# Side-chain replacements in a minibinder against a phage head closure protein

A phenylalanine on a β-strand, surrounded by binder side chains, marks the site on this target, a phage head closure protein from Bacillaceae. All structures and binding outcomes described here are computed, and none has been measured.

Target sequence: MKSINPAKYRNRISFQQEQDYQTDEGHWVTDLVDVADIGKVWAEIKSIRGNEFIIAGANAVDVSARITMRYNKHVTDDMKIKFGDRMYDITFINNLEERNIELEILASEVRTNE

Starting 68-residue minibinder: HKYIELEEEDGDLIAKFPNGIELRFFKDGKLRLRDYRGKGPPKNYYASKKKARKILKKVLEAVEKQNQ

Predicted starting complex, target first:
């Protein structure tokens, strides 16, 4: 019988979502906005070595991290995860065994030029 | 096996990777990644239509390259 060990959730993360709006001049602008319905949560972040998802000499599935947290119905794969100065783009979501207990998120770290 | 194998089943496109990963692109446009590399039951991961389209493009590009 597996149980969730809450001590493994040692990383404080938050979620952001792109929000499009039109300026008074008619220009479209996209901002990243905090997803308040989720807020800040505790998660486990494990780096994934490239060979785990390198596929036949092509990087068709770009995943660099596995992020695990308590189930939250508001998480969708169009969101980004913020951890300190790092941002992750969500690629896949797994509601472990469909039990609404734990989410496992496969994500890629966003490369920043800042 | 060093090649991505493409199959069609029930209108879905299936990409089988040599490392034990399988991608199934469903008719409705969604995507499932199935990971057979562990010792237990395979793990299933899901992606929305928008993410699926991006991944499909890369898969098809990779298949094209492997055919040289």
């Amino acid at each position: 019988m597996k149980s969730i060990n809450p001590a493994k959730y040692r990383n404080r993360i938050s979620f952001q979502q792109e929000q499009d709006y039109q300026t008074d001049e008619g220009h479209w602008v996209t901002d990243l906005v905090d997803v308040a319905d989720i807020g800040k949560v505790w998660a486990e972040i494990k780096s994934i070595r490239g060979n785990e998802f390198i596929i036949a000499g092509a990087n068709a599935v770009d995943v660099s991290a596995r992020i695990t947290m308590r189930y939250n119905k508001h998480v969708t794969d169009d969101m980004k995860i913020k951890f300190g100065d790092r941002m992750y783009d969500i690629t896949f979501i797994n509601n472990l065994e469909e039990r609404n207990i734990e989410l496992e998120i496969l994500a890629s770290e966003v490369r920043t030029n800042e | 096996h060093k090649y991505i194998e493409l199959e069609e089943e029930d209108g879905d496109l299936i990409a089988k990777f040599p490392n034990g990963i399988e991608l199934r692109f469903f008719k409705d446009g969604k995507l499932r990644l199935r990971d057979y590399r562990g010792k237990g039951p395979p793990k299933n991961y899901y992606a929305s239509k928008k993410k699926a389209r991006k991944i499909l493009k890369k898969v098809l590009e990779a298949v094209e390259k492997q055919n040289q």

The phenylalanine is target Phe92, initially covered by binder Leu31, Leu33, Tyr45, Ala47 and Ile55. The binder's fifth strand pairs with the backbone of target Ile93, while its helix reaches target Asp77, Asp89 and Ala60. Below, residues belong to the binder unless assigned to the target; both chains have an Ile55.

1. The first mutant is Ala47Val/Ser48Asp/Lys51Ala/Val59Asn. Originally, Ala47 rests on target Phe92, Ser48 hydrogen-bonds to target Asp77, Lys51 forms a salt bridge with target Asp89, and Val59 grazes target Ala60. The calculation strongly disfavors the mutant and finds no reliable binding mode. Removing a positive charge and adding a negative one beside two aspartates is a plausible cause.

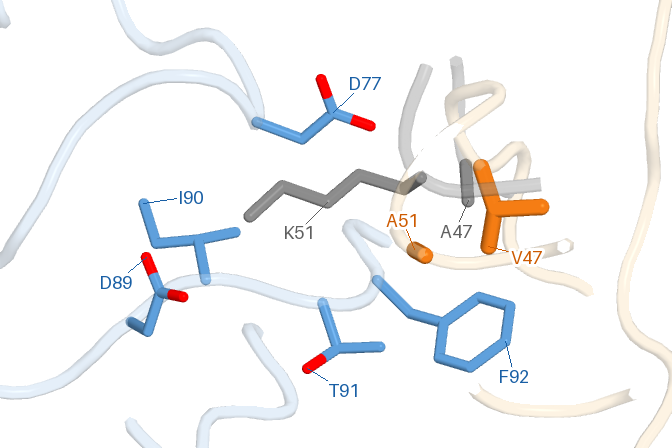
Lys51Ala/Ala47Val laid onto the earlier pose, with old side chains gray, new ones orange, and target residues, including Asp77, Asp89 and Phe92, blue. Only one of the repeated predictions is pictured each time, with dashes for its possible hydrogen bonds; some don't hold up in repeat predictions, and the text doesn't count them.

2. Lys2Phe/Pro18Val/Lys51Phe/Ile55Phe changes two peripheral loop residues and the helix residues facing target Asp89 and Phe92. It is predicted to be severely damaging. The binder cannot be placed with confidence, perhaps because the rings crowd the helix face and position 51 loses its charge.

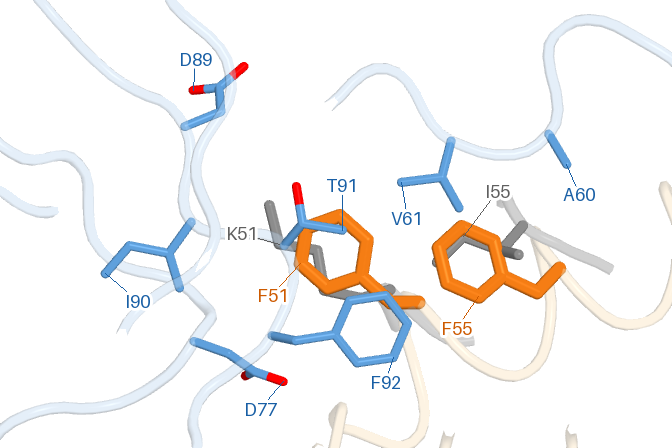
Lys51Phe/Ile55Phe near target Asp77, Asp89 and Phe92.

3. Tyr46Met/Lys51Trp/Ile55Arg/Val59Met alters three helix positions and Tyr46, whose backbone pairs with target Ile93. The modelled interface deteriorates sharply, leaving no dependable pose. Possible reasons are the lost Lys51 salt bridge and a charge introduced into the nonpolar cluster around target Phe92.

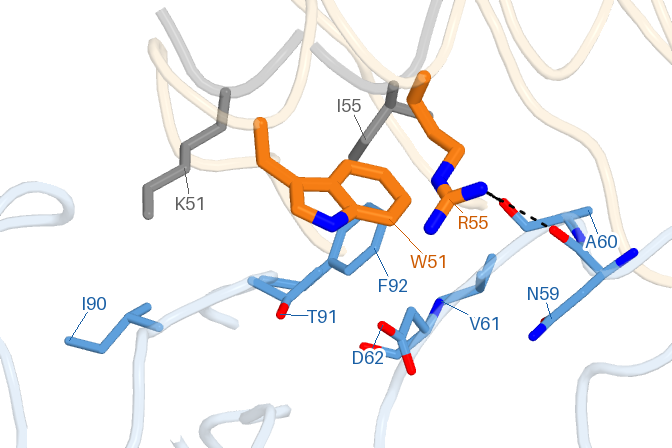
Lys51Trp/Ile55Arg near target Ala60, Ile90 and Phe92.

4. Ile21Lys/Lys58Arg replaces a third-strand residue that brushes target Phe53 and a helix residue lying against target Ala60. The pair is predicted to be advantageous and becomes the running best. Lys21 contacts target Phe53 and forms a salt bridge with target Glu52, while Arg58 keeps the old packing and hydrogen-bonds to the backbone of target Asn59. Either may help by combining a nonpolar stem with a polar tip.

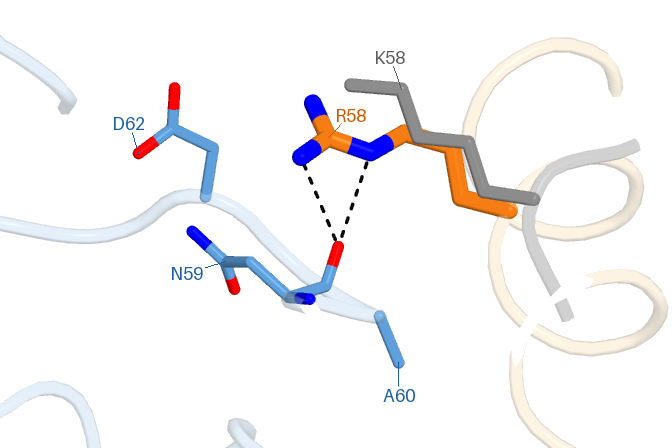
Lys58Arg with target Asn59, Ala60 and Asp62.

5. Tyr45Trp/Val59Lys changes the marginal Val59 and a tyrosine that lies against target Phe92, Asn94 and Leu106 and hydrogen-bonds to target Glu104. The mutant is heavily disfavored, with no trustworthy complex. Tryptophan lacks the hydroxyl and may fit poorly, although Lys59 could also contribute.

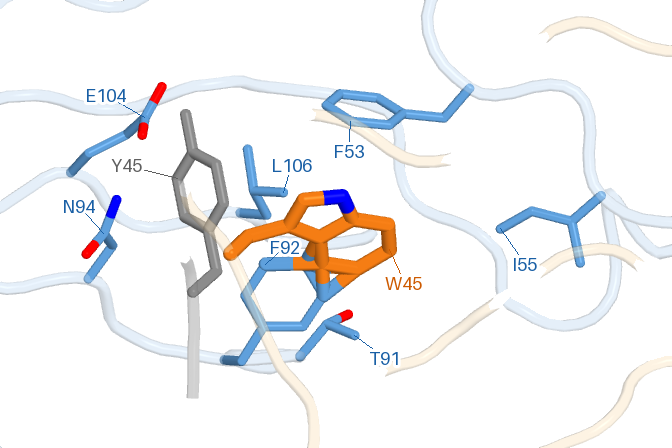
Tyr45Trp among target Phe92, Asn94, Glu104 and Leu106.

6. In Phe17Ile/Lys21Val, the outgoing second-strand ring touches target Phe53, Ile55 and Ala60, and the lysine pairs with target Glu52. The modelled interface deteriorates. Ile17 reaches only target Ile55, and Val21 meets target Phe53 but cannot form a salt bridge. The shorter side chains apparently span less of this patch.

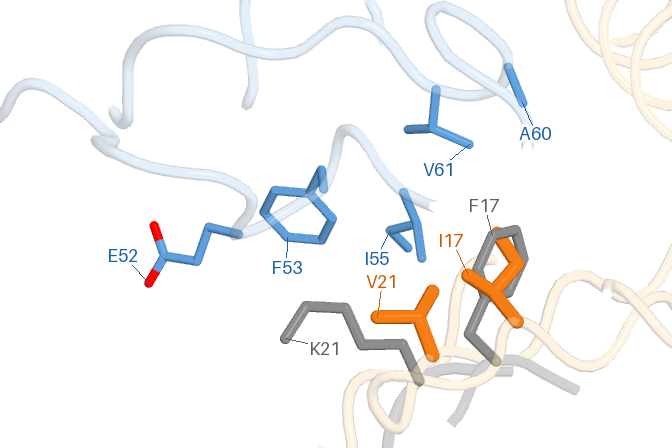
Phe17Ile/Lys21Val with target Glu52, Phe53 and Ile55.

7. Lys21Glu/Leu23Tyr/Leu33Ile/Tyr46Trp spans three strands. Beforehand, Lys21 pairs with target Glu52, Leu23 skims target Val61, Leu33 bridges target Phe53 and Phe92, and Tyr46 supplies strand pairing. The calculation disfavors this set by a wide margin. The binder shifts, keeping the strand pairing, but Ile33 and Phe17 both lose target Phe53. Repulsion between Glu21 and target Glu52 may contribute.

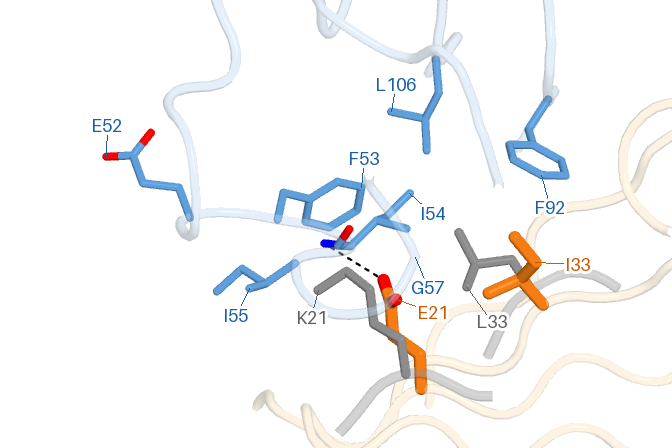
Lys21Glu/Leu33Ile near target Glu52, Phe53 and Phe92.

8. Arg37Asn/Tyr45Thr/Tyr46Met/Gln66Leu exchanges a loop arginine paired with target Glu52, both fifth-strand tyrosines, and a helix residue lightly touching target Ile55. The predicted damage is large, and the pose becomes uncertain. Threonine is probably too small to reproduce the contacts of Tyr45, though its effect is not isolated.

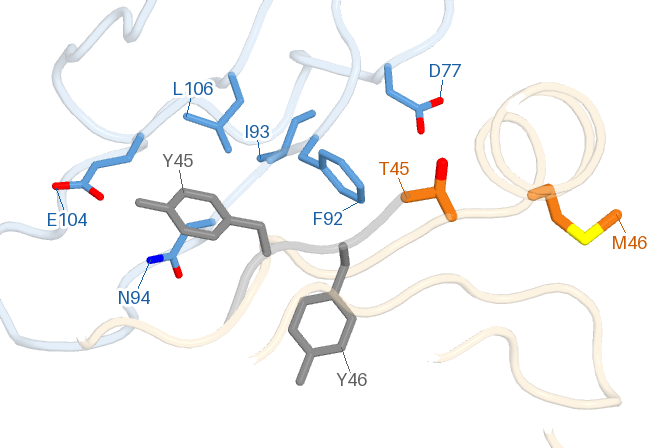
Tyr45Thr/Tyr46Met laid onto the earlier pose beside target Phe92, Ile93 and Glu104.

9. Lys43Asn/Ile55Val acts on a fifth-strand salt bridge to target Glu104 and a helix contact with target Phe92. It is disfavored by the calculation. Both interactions disappear, as does the bridge from Arg37 to target Glu52. The new residues make only glancing contacts, suggesting that they are too short.

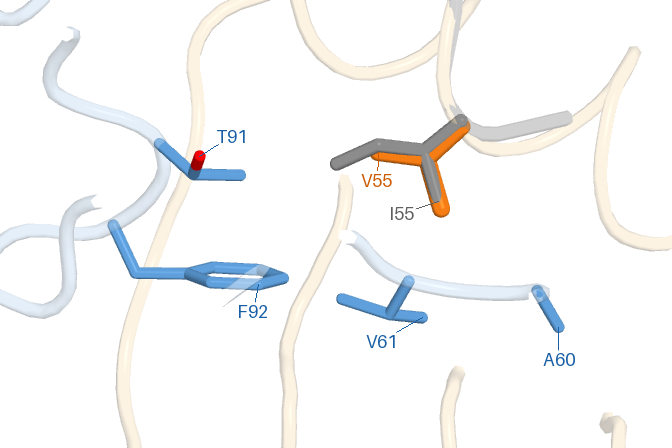
Ile55Val with target Ala60, Val61, Thr91 and Phe92.

10. Lys21Leu/Leu33Val/Tyr46Gln/Arg58Lys replaces residues that meet target Glu52, Phe53, Ile93 and Asn59, respectively. The modelled interface deteriorates greatly. In a shifted pose, Gln46 preserves the backbone pairing, but the other three contacts are gone. Their combined loss may loosen the hold on the target's helix and adjoining loop.

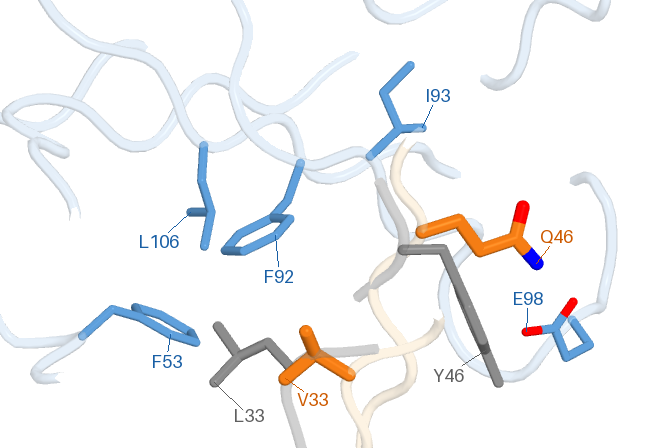
Tyr46Gln/Leu33Val near target Phe53, Phe92 and Ile93.

11. Leu33Lys/Arg37Glu changes the fourth-strand leucine touching target Phe53 and Phe92 and the arginine paired with target Glu52. This is predicted to be damaging. Lys33 lies along target Phe92 and Leu106 but misses target Phe53, and Glu37 has no stable partner. A charge in this nonpolar patch may be costly, as may the charge reversal in the loop.

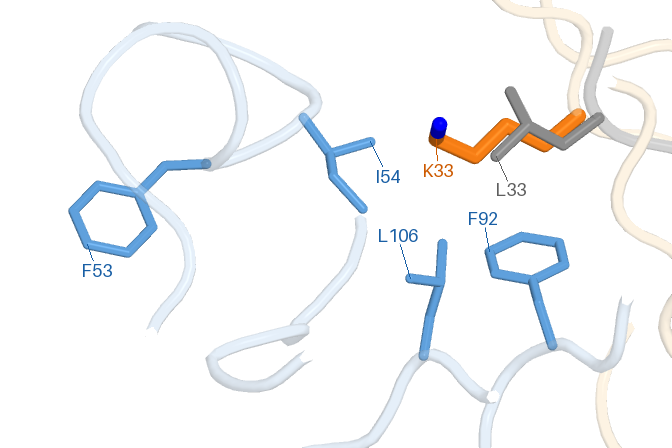
Leu33Lys with target Phe53, Phe92 and Leu106.

12. Pro18Ser/Asn44Thr/Ser48Asp/Ile55Val involves residues that touch target Ile55, Asn94 (faintly), Asp77 and Phe92, in that order. The mutant is strongly disfavored. Thr44 gains a backbone hydrogen bond to target Asn94, but packing is lost at positions 18 and 55, and Asp48 sits close to target Asp77. Lost packing and like-charge repulsion probably outweigh the gain.

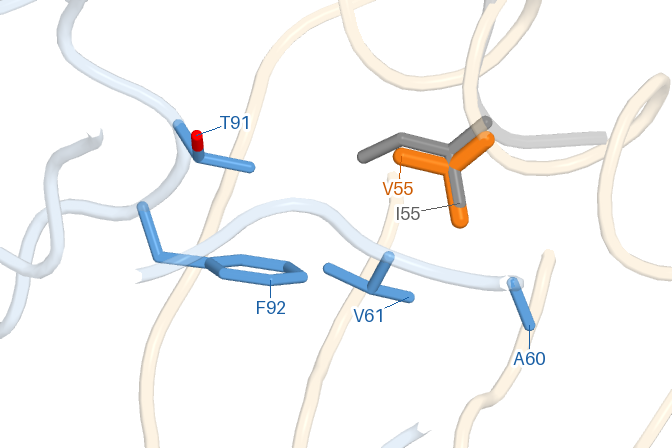
Ile55Val beside target Val61, Thr91 and Phe92.

13. In Lys2Met/Asn19Ser/Lys39Asp/Val59Thr, only the loop residue Asn19 starts with a firm contact, a hydrogen bond to the backbone of target Glu52. The modelled interface improves, and all four replacements enter the running best. Ser19 nestles against target Glu52 and hydrogen-bonds to it, Arg58 pairs with target Asp62, and Gln66 meets target Ile55. These gains may offset lost contacts at Lys21 and Arg37, but no single replacement can be credited.

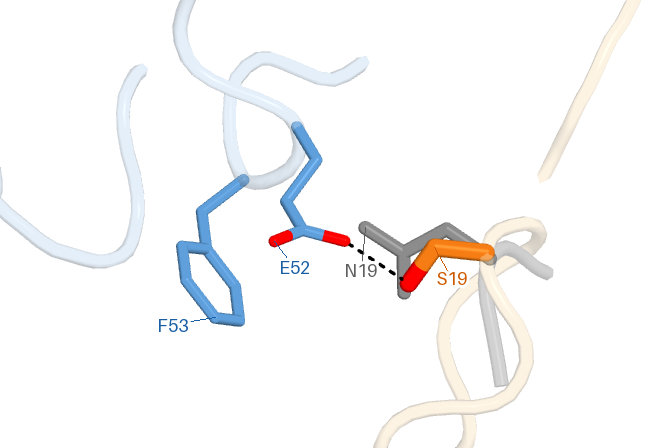
Asn19Ser with target Glu52 and Phe53.

14. Ile4Glu/Tyr46Leu/Ser48Phe/Ala62Ser alters a loop contact with target Ile55, the strand-pairing residue, the serine bonded to target Asp77, and a marginal helix position. It is predicted to be highly damaging, and no convincing pose emerges. Losing the serine hydroxyl and placing a charge against the target's isoleucine are both plausible causes.

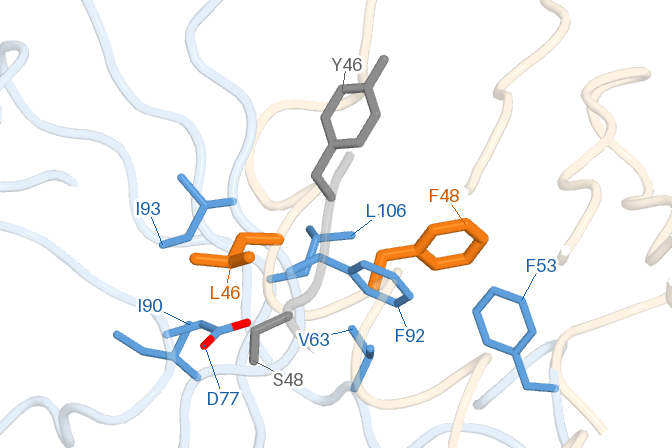
Tyr46Leu/Ser48Phe laid onto the earlier pose near target Asp77, Phe92 and Ile93.

15. Ser19Tyr/Tyr46Leu/Ile55Met/Arg58Phe replaces partners of target Glu52, Ile93, Phe92 and Asp62, respectively. A steep deterioration of the modelled interface follows. The binder moves: Leu46 keeps the backbone pairing, but Tyr19 has no steady partner, Met55 leaves target Phe92, and Phe58 rests on target Asn59. The rings seem to be poor substitutes for the polar contacts.

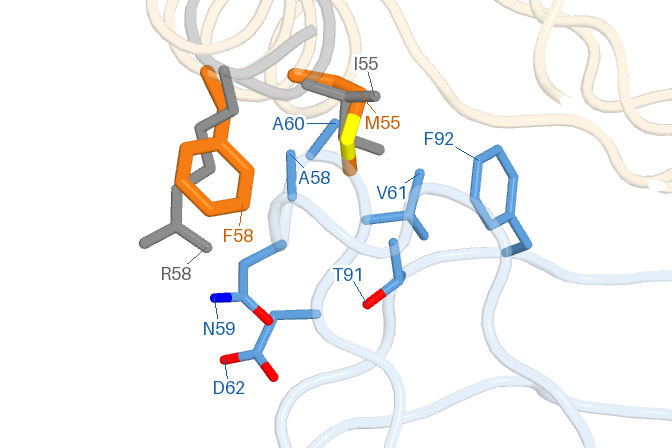
Ile55Met/Arg58Phe near target Asn59, Asp62 and Phe92.

16. Leu31Ala/Leu33Met/Arg37Gln/Ala52Gly changes two fourth-strand leucines on target Phe92 and two residues currently without stable target contacts. The calculation favors the mutant, which becomes the running best. Of the four, only Met33 holds a contact, with target Phe92, and Arg58 loses its salt bridge. The contacts do not explain the gain.

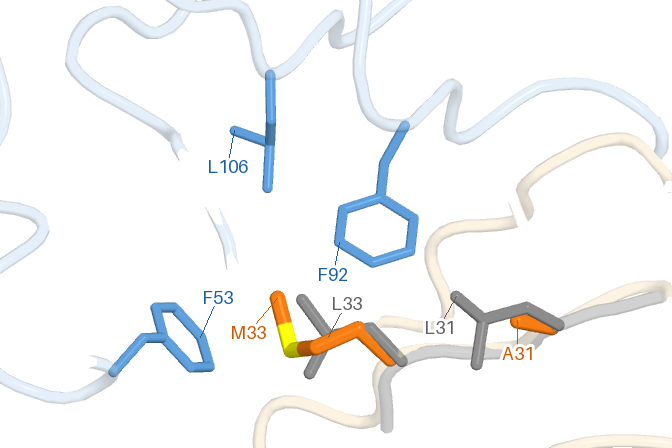
Leu33Met/Leu31Ala with target Phe53, Phe92 and Leu106.

17. His1Gln/Glu5Val alters the amino terminus and first strand, at positions with no persistent target contact. It is predicted to be tolerated, with essentially no change, so the running best stands. The new residues also make no steady contact, which probably explains the result.

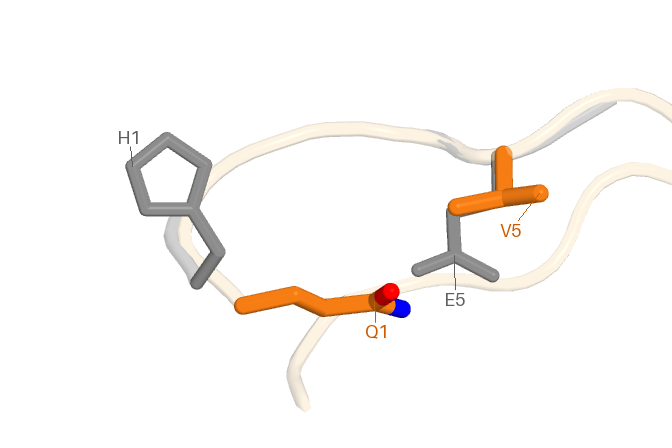
His1Gln/Glu5Val, with no target residue close enough to draw.

The best design overall is mutant 16, which also carries the replacements of mutants 4 and 13. Its interface is confidently modelled, and the calculation favors it greatly over the start.

Final sequence: HMYIELEEEDGDLIAKFPSGKELRFFKDGKARMRDYQGDGPPKNYYASKKKGRKILKRTLEAVEKQNQ

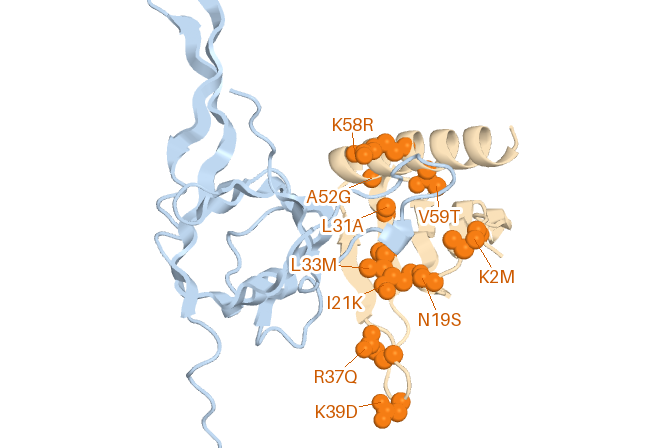
The final complex, with the target pale blue, the binder pale orange, and side chains that differ from the start as orange spheres.

The predictions favor nonpolar cover for target Phe92, supplied by Met33, Tyr45, Ala47 and Ile55, beside a strand paired with target Ile93. That pairing uses the backbone of position 46 and survives several side chains. A second nonpolar patch, around target Phe53 and Ile55, suits an aromatic residue at 17, supported by Ile4 and Pro18.

Around these patches, the favored design answers the target's acids with lysines and hydroxyl groups: Ser19 and Lys21 for target Glu52, Lys43 and Tyr45 for target Glu104, Ser48 for target Asp77, and Lys51 for target Asp89. Arg58 adds a hydrogen bond to the target's loop backbone.

The calculation disfavors mutants that put acids at 21 or 48, remove the charge at 51, place lysine at 33, or exchange Tyr45 or Ile55 for the larger or smaller residues tried. Because every mutant combines replacements, these preferences for individual positions remain inferences.